# A helical minibinder against a TNase-like domain

An arginine in a loop, flanked by an aspartate and a tyrosine, marks this site on the TNase-like domain-containing protein of Micropruina glycogenica. A 75-residue minibinder faces it with its first and third helices. All structures here are predictions, and every verdict on binding is calculated from them, not measured.

Target: MATVRAAIAALAGCLLVTGCQLTSGHPTTTAAAAVELRRPRVVDGDTFDATDADGRRVRVRLIGVDAPEIRHGATPAQCGAVQAQQELRRLLATVASLQMVPDPNSVAVDRYGRRLGYVQIEAGDVALLLLRAGVVEAWGPRGAAAPTRLSDYRAAQQVAQDAGAGSWRTCGTLGR

Starting binder: DDDDDDEDDEELEERFERDADRLYDKYQGARSLAELRAAKREAERLLRRYARNEEMRDKLENIEQAIDEAIERRQ

In silico complex, binder last:
Amino acid sequence: MATVRAAIAALAGCLLVTGCQLTSGHPTTTAAAAVELRRPRVVDGDTFDATDADGRRVRVRLIGVDAPEIRHGATPAQCGAVQAQQELRRLLATVASLQMVPDPNSVAVDRYGRRLGYVQIEAGDVALLLLRAGVVEAWGPRGAAAPTRLSDYRAAQQVAQDAGAGSWRTCGTLGR
Amino acid sequence: DDDDDDEDDEELEERFERDADRLYDKYQGARSLAELRAAKREAERLLRRYARNEEMRDKLENIEQAIDEAIERRQ
């Protein structure tokens, strides 16, 4: 074990942890797989493009939230759309990489080809940070199991609404 | 008649949306490894059909990846 003492054990006692840290207080079976993404490029307030570990381009849709729609052709942007886009851009501007965590209650991809997940950066859960900034609203699809973080997201939205944070003050209602 | 030969961007997008919806429904409705592999073959066919449109290819590749993951889980 001398070689392992240099790399792993740190002496005095074998480090109890090797490559099997998955079982030492780690997430339940429902949150076992995170995916590293890099080079985020924001599309709108709840959607960004990124690159996965295999070099494949992915479009990520933040699960559990809904941002006001940006301009589409002749349809004007909804109130707060630019603010949501800018806030997501600000949160992702300094990250070298981020983690996308699947939601066990949600499909991996939607019919538009977007990967659905929670996104973690060093500052925390991106969707939660957007909710606290008051630029998105908590959202779950009707007729499907609710995203596992949705109740926490609704609580965060309520706090932001009560405080008049972000677009709640200027728009009253987001997204419509 | 002249619309049949000169598909504009709106008609291309509508055709793609129908094709992508049908693929997605085949994937979501698959209940066996054989059905998942059929969905995979359809995804590959659509990737060839829409090879020149980068955004459409990206969408199909993400659906194809989900099909591959579903196949892996069942093997």
């Amino acid at each position: 074990m001398a070689t392992v003492r240099a790399a792993i054990a740190a002496l005095a006692g074998c480090l109890l942890v090797t490559g099997c840290q998955l079982t030492s207080g780690h997430p339940t079976t429902t949150a076992a797989a995170a995916v590293e993404l890099r080079r985020p490029r924001v599309v709108d307030g709840d959607t960004f493009d990124a690159t996965d570990a295999d070099g494949r381009r992915v479009r990520v849709r933040l699960i559990g939230v809904d941002a006001p729609e940006i301009r589409h052709g002749a349809t004007p942007a909804q109130c707060g759309a630019v603010q949501a886009q800018q806030e997501l851009r600000r949160l992702l501007a300094t990250v070298a990489s981020l983690q996308m965590v699947p939601d066990p209650n949600s499909v991996a991809v939607d019919r538009y080809g977007r990967r659905l997940g929670y996104v973690q950066i060093e500052a925390g859960d991106v969707a939660l940070l957007l909710l606290r900034a008051g630029v998105v609203e908590a959202w779950g699809p009707r007729g499907a199991a609710a995203p596992t973080r949705l109740s926490d997201y609704r609580a965060a939205q309520q706090v932001a609404q009560d405080a008049g944070a972000g677009s709640w003050r200027t728009c009253g209602t987001l997204g419509r | 008649d002249d619309d049949d030969d000169d598909e504009d961007d709106e008609e291309l997008e509508e055709r793609f949306e129908r094709d992508a919806d049908r693929l997605y429904d085949k994937y979501q409705g698959a209940r066996s490894l054989a059905e998942l592999r059929a969905a995979k073959r359809e995804a590959e066919r659509l990737l060839r059909r829409y090879a020149r449109n980068e955004e459409m290819r990206d969408k199909l590749e993400n659906i194809e990846q989900a099909i591959d993951e579903a196949i892996e889980r069942r093997q």

The arginine is R111, in the target loop spanning V107 to G113, with R56, R57 and R115 nearby. Every change is made in the binder, and each mutant is compared with the incumbent, the best design so far.

## Along helix 3

What does E61->D do to a side chain that only grazes the target's R56? The change is computed to be neutral and is not kept. The shorter D61 has no steady contact, suggesting that the original touch contributes little.

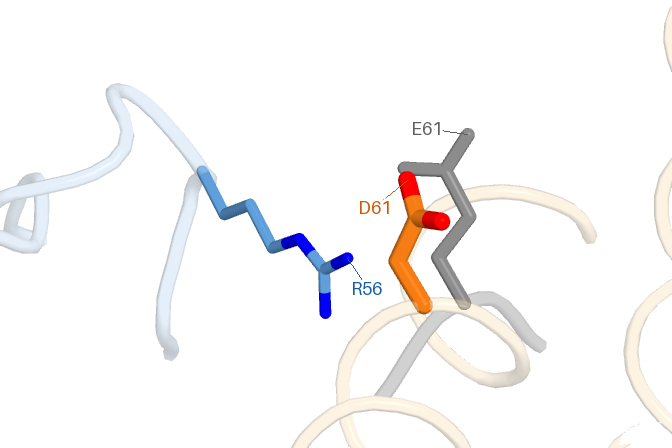
E61->D near the target's R56, with the old side chain in gray, the new one in orange and target residues in blue. Here and below, any dashes link polar atoms that lie close in one sampled model; some don't hold up in repeat predictions, and the text doesn't count them.

How does K59->L fare, given that the lysine rests against the target's Y112? It also comes out neutral, so the lysine stays. L59 packs against Y112 and G113, its hydrocarbon apparently standing in for the lysine's stem.

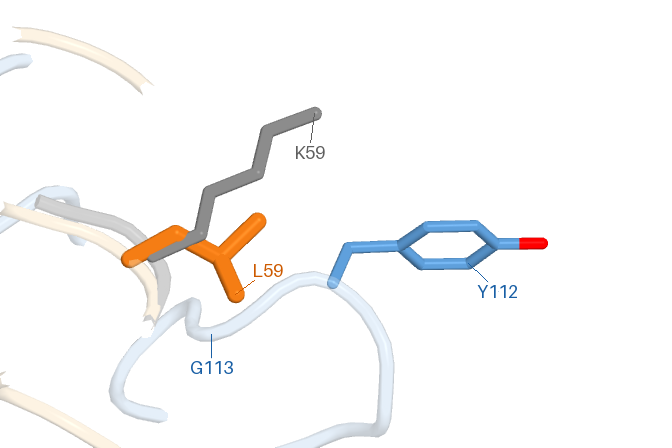
K59->L beside the target's Y112 and G113.

What about E64->L, where the glutamate has no lasting contact with the target? The computed result is essentially unchanged, and the incumbent stands. Leucine finds no partner either, so this position seems to lie outside the interface.

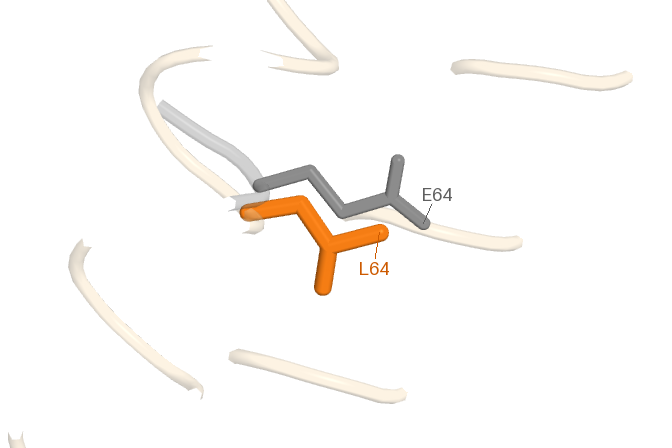
E64->L, with no target residue close enough to be drawn.

## Both sides of R111 and Y112

What follows when D21->F and K59->E replace a salt bridge to the target's R111 and a contact with Y112? The pair is computed to be unfavorable and is dropped. No reliable pose emerges. Phenylalanine cannot form the salt bridge and glutamate reverses a charge, but their effects cannot be separated.

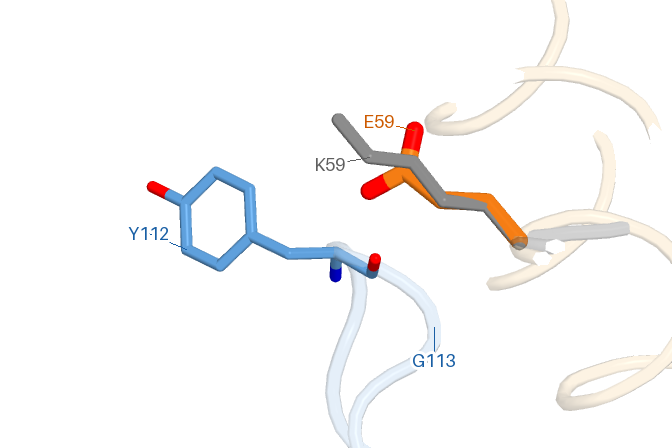
K59->E laid onto the earlier design's pose, with the target's Y112 and G113.

What is the effect of Y24->G, where the tyrosine lies along the target's V109, D110 and R111 and hydrogen-bonds to the V109 backbone? It is computed to be unfavorable, and the tyrosine stays. The prediction cannot place this mutant with confidence. Glycine offers nothing to pack or bond with, and it may also loosen helix 1.

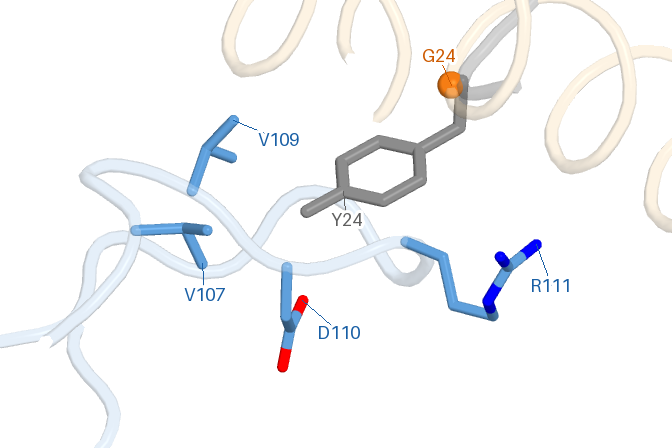
Y24->G laid onto the earlier design's pose, with the target's V107, V109, D110 and R111.

How does K59->R compare with the lysine lying against the target's Y112? The change is computed to be favorable, and this mutant becomes the incumbent. R59 keeps the Y112 packing and adds a hydrogen bond to the backbone of R111. Its long reach and guanidinium donors probably supply what neither lysine nor leucine does.

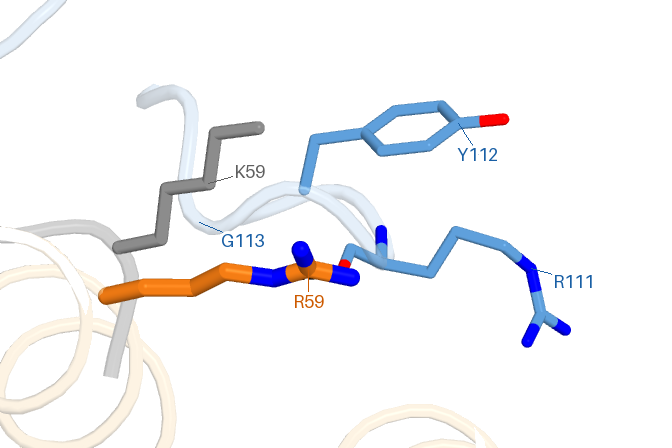
K59->R beside the target's R111, Y112 and G113.

## Around V109 and the loop backbone

What happens with Y24->D and I63->Y, which replace the ring bonded to the target's V109 and an isoleucine brushing V109, D110, R111 and G113? Together they are computed to be strongly unfavorable and are discarded. The binder has no dependable pose. Aspartate may be too short and too close to the target's acidic D110, or Y63 may crowd the loop.

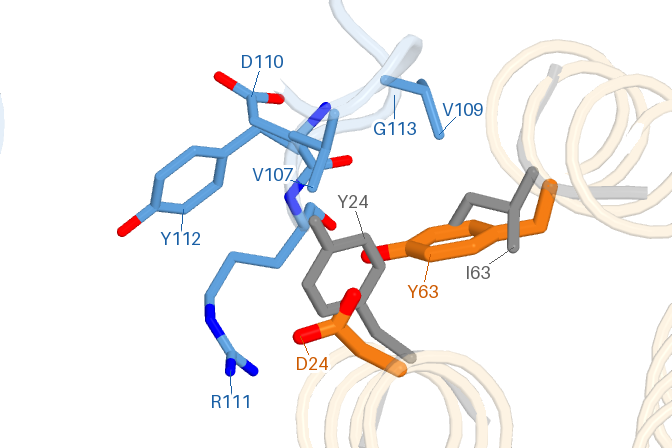
Y24->D and I63->Y laid onto the earlier design's pose, with the target's V107 and V109 through G113.

How do Y24->L and A66->M fare, when both original residues pack against the target's V109? This pair too is computed to be highly unfavorable, leaving the incumbent in place. Its placement is uncertain. Leucine cannot make tyrosine's hydrogen bond, and methionine may overfill the alanine's space, so either could be responsible.

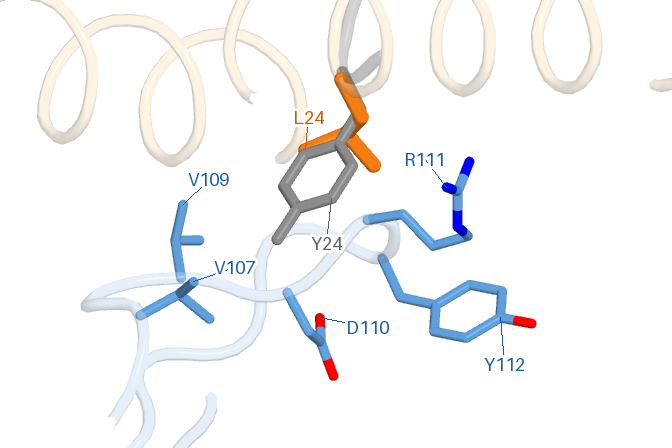
Y24->L laid onto the earlier design's pose, with the target's V107 and V109 through Y112.

What comes of D21->Q with R59->K, replacing the salt bridge to the target's R111 and the arginine that touches its backbone and Y112? The computed effect is sharply unfavorable, and neither is kept. No trustworthy pose is found. Since the starting design docks with K59, the failure points toward the lost negative charge at position 21.

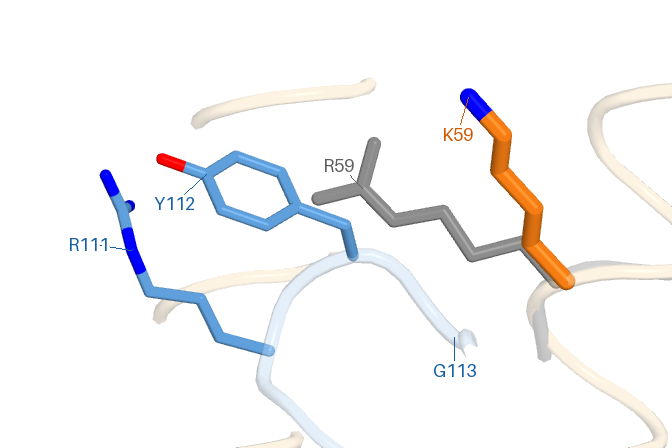
R59->K with the target's R111, Y112 and G113.

What do N62->H and I63->W do, where asparagine packs on the target's G113 and isoleucine skims the loop? They are computed to be unfavorable and are set aside. H62 hydrogen-bonds to the R57 backbone, while W63 packs against V109 and R111 and bonds to the D110 backbone. However, the binder's Y24 loses both its bond and its packing with V109, so the bulkier pair seems to displace more valuable contacts than it makes.

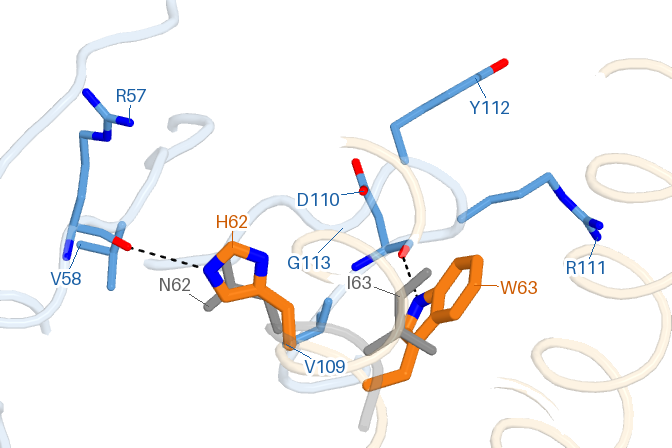
N62->H and I63->W among the target's R57, V58 and V109 through G113.

What about A66->Q alone, at the alanine that meets the target's V109? It is computed to be very unfavorable, so alanine remains. Q66 still touches V109, but the salt bridge from the binder's E69 to the target's R115 disappears. A longer side chain here may hold that end of helix 3 out of position.

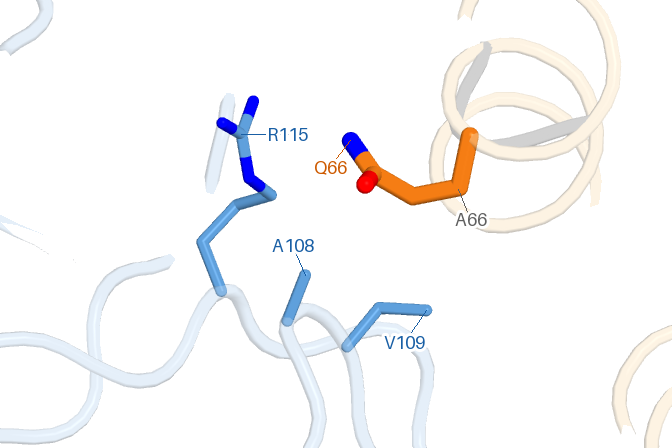
A66->Q with the old binder laid onto the new pose, near the target's A108, V109 and R115.

How does N62->V affect the residue lying against the target's G113? The prediction shows little difference, and N62 is retained. Valine packs against both V109 and G113, which suggests that a compact side chain serves here whether polar or not.

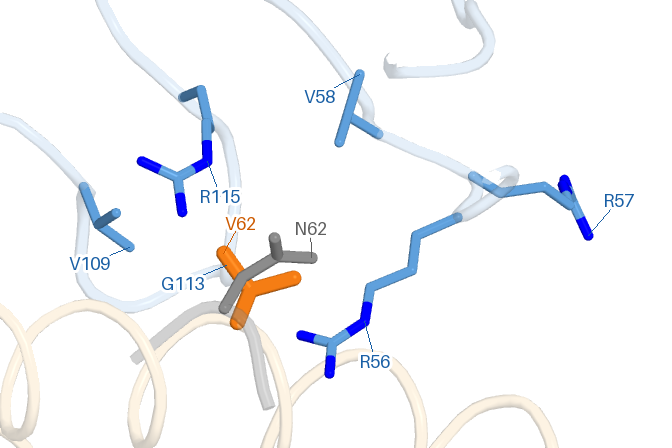
N62->V among the target's R56, R57, V58, V109, G113 and R115.

What does Y24->E do in place of the ring that runs along the target's V109 to R111? On its own it is computed to be strongly unfavorable, and it is dropped. The binder settles into no convincing pose. A charged glutamate cannot donate a hydrogen bond, lacks a flat face and may be repelled by the target's D110.

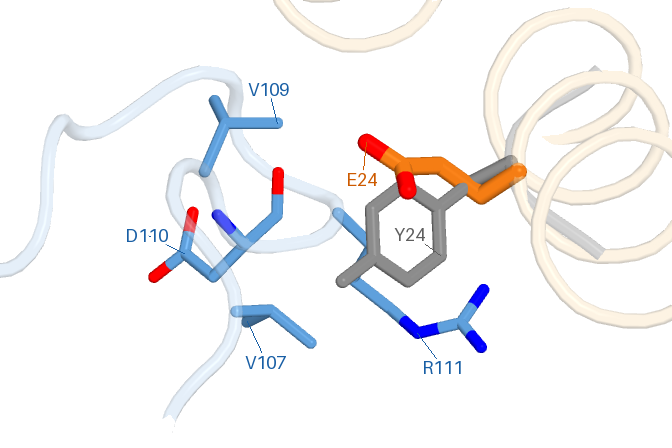
Y24->E laid onto the earlier design's pose, with the target's V107, V109, D110 and R111.

## The loop and the neighboring strands

What results from Y24->H with Q65->R, replacing the tyrosine on the loop and a glutamine that in the incumbent just reaches the target's R56 and R115? The pair is computed to be favorable and is carried forward. H24 preserves the bond to the V109 backbone and the packing on D110 and R111, plausibly because it too is an aromatic ring with a donor. R65 packs against R56, despite the like charges of R56 and R115. The binder's Y27 gains a bond to the A108 backbone and its Q28 meets V107, while its D25 loses a salt bridge to R111. Neither change can be credited alone.

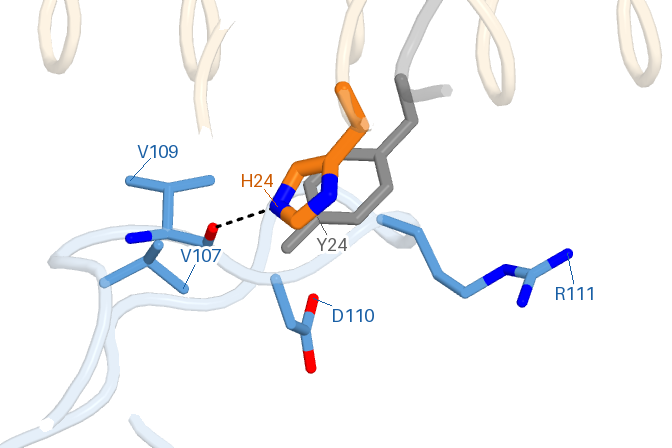
Y24->H beside the target's V107, V109, D110 and R111.

How do H24->R and E69->L fare, replacing the ring bonded to the target's V109 and the salt bridge to R115? They are computed to be heavily unfavorable and are not adopted. The docking becomes unreliable. Arginine has donors but lacks the compact ring, and leucine cannot pair with R115, so both are possible causes.

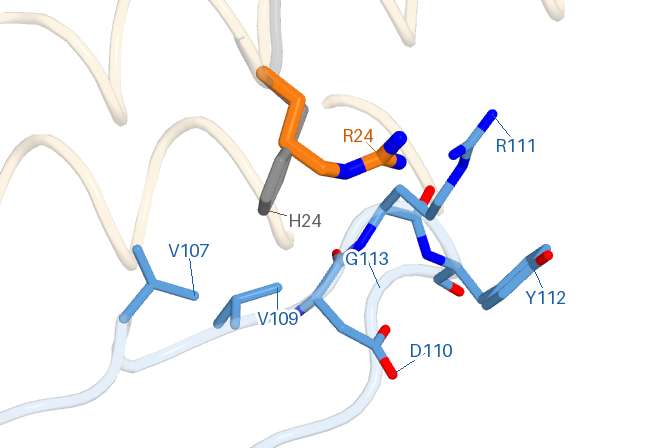
H24->R laid onto the earlier design's pose, with the target's V107 and V109 through G113.

What is the effect of I63->V, which shortens a side chain only lightly touching the target's V109, D110 and R111? It is computed to be strongly unfavorable, and isoleucine stays. V63 still brushes V109 and D110 but no longer R111, and the binder's R65 loses its packing on R56. These small differences hardly explain so large an effect.

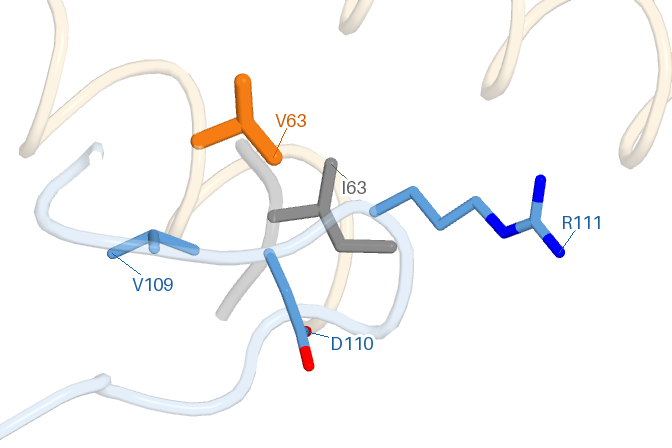
I63->V beside the target's V109, D110 and R111.

What does A70->E do, where the alanine has no steady target contact? The change is computed to be favorable and gives a new incumbent. E70 has no steady contact either, but the pose shifts: the binder's H24 gains a bond to the R111 backbone, and its R65 no longer sits close to R115. The benefit appears indirect, perhaps helped by added negative charge near an arginine-rich surface.

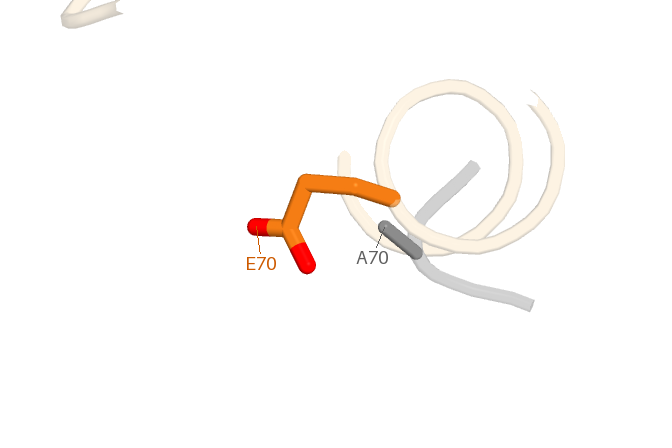
A70->E, with no target residue near enough to be drawn.

## What the target wants

The best design overall carries Y24->H, K59->R, Q65->R and A70->E. Its predicted binding is far better than that of the starting design, and its modelled interface is confident.

Best binder: DDDDDDEDDEELEERFERDADRLHDKYQGARSLAELRAAKREAERLLRRYARNEEMRDRLENIERAIDEEIERRQ

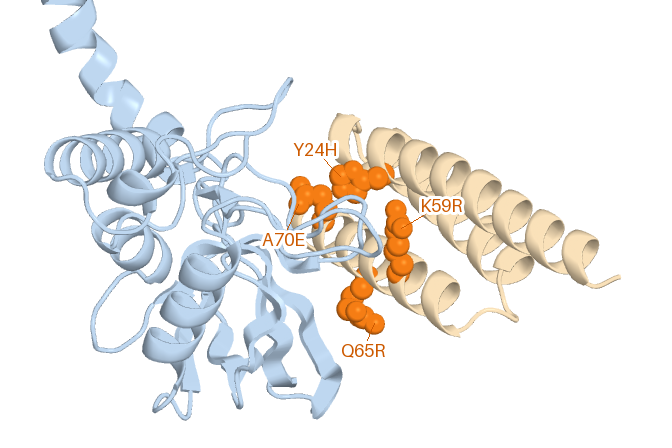
The whole final complex, with the target in pale blue, the binder in pale orange and the side chains that differ from the start as orange spheres.

The predictions favor a binder that hydrogen-bonds to the backbone of the target's V107 to G113 loop and pairs acids with its arginines. Binder position 24 needs an aromatic ring with a donor, histidine or tyrosine, and position 59 does best with arginine, which reaches both Y112 and the R111 backbone. D21 and E69 supply salt bridges to R111 and R115, although neither is changed in isolation. Y27 and Q28 extend the contact to A108 and V107, R65 rests on R56, and glutamate at 70 seems to help indirectly.

Where helix 3 meets the loop, the predictions favor a compact residue at 62, isoleucine at 63 and alanine at 66, while positions 61 and 64 tolerate the changes tried. They argue against losing the ring at 24, removing the acids at 21 or 69, shortening residue 63, or adding bulk at 63 and 66, even when that bulk brings new contacts.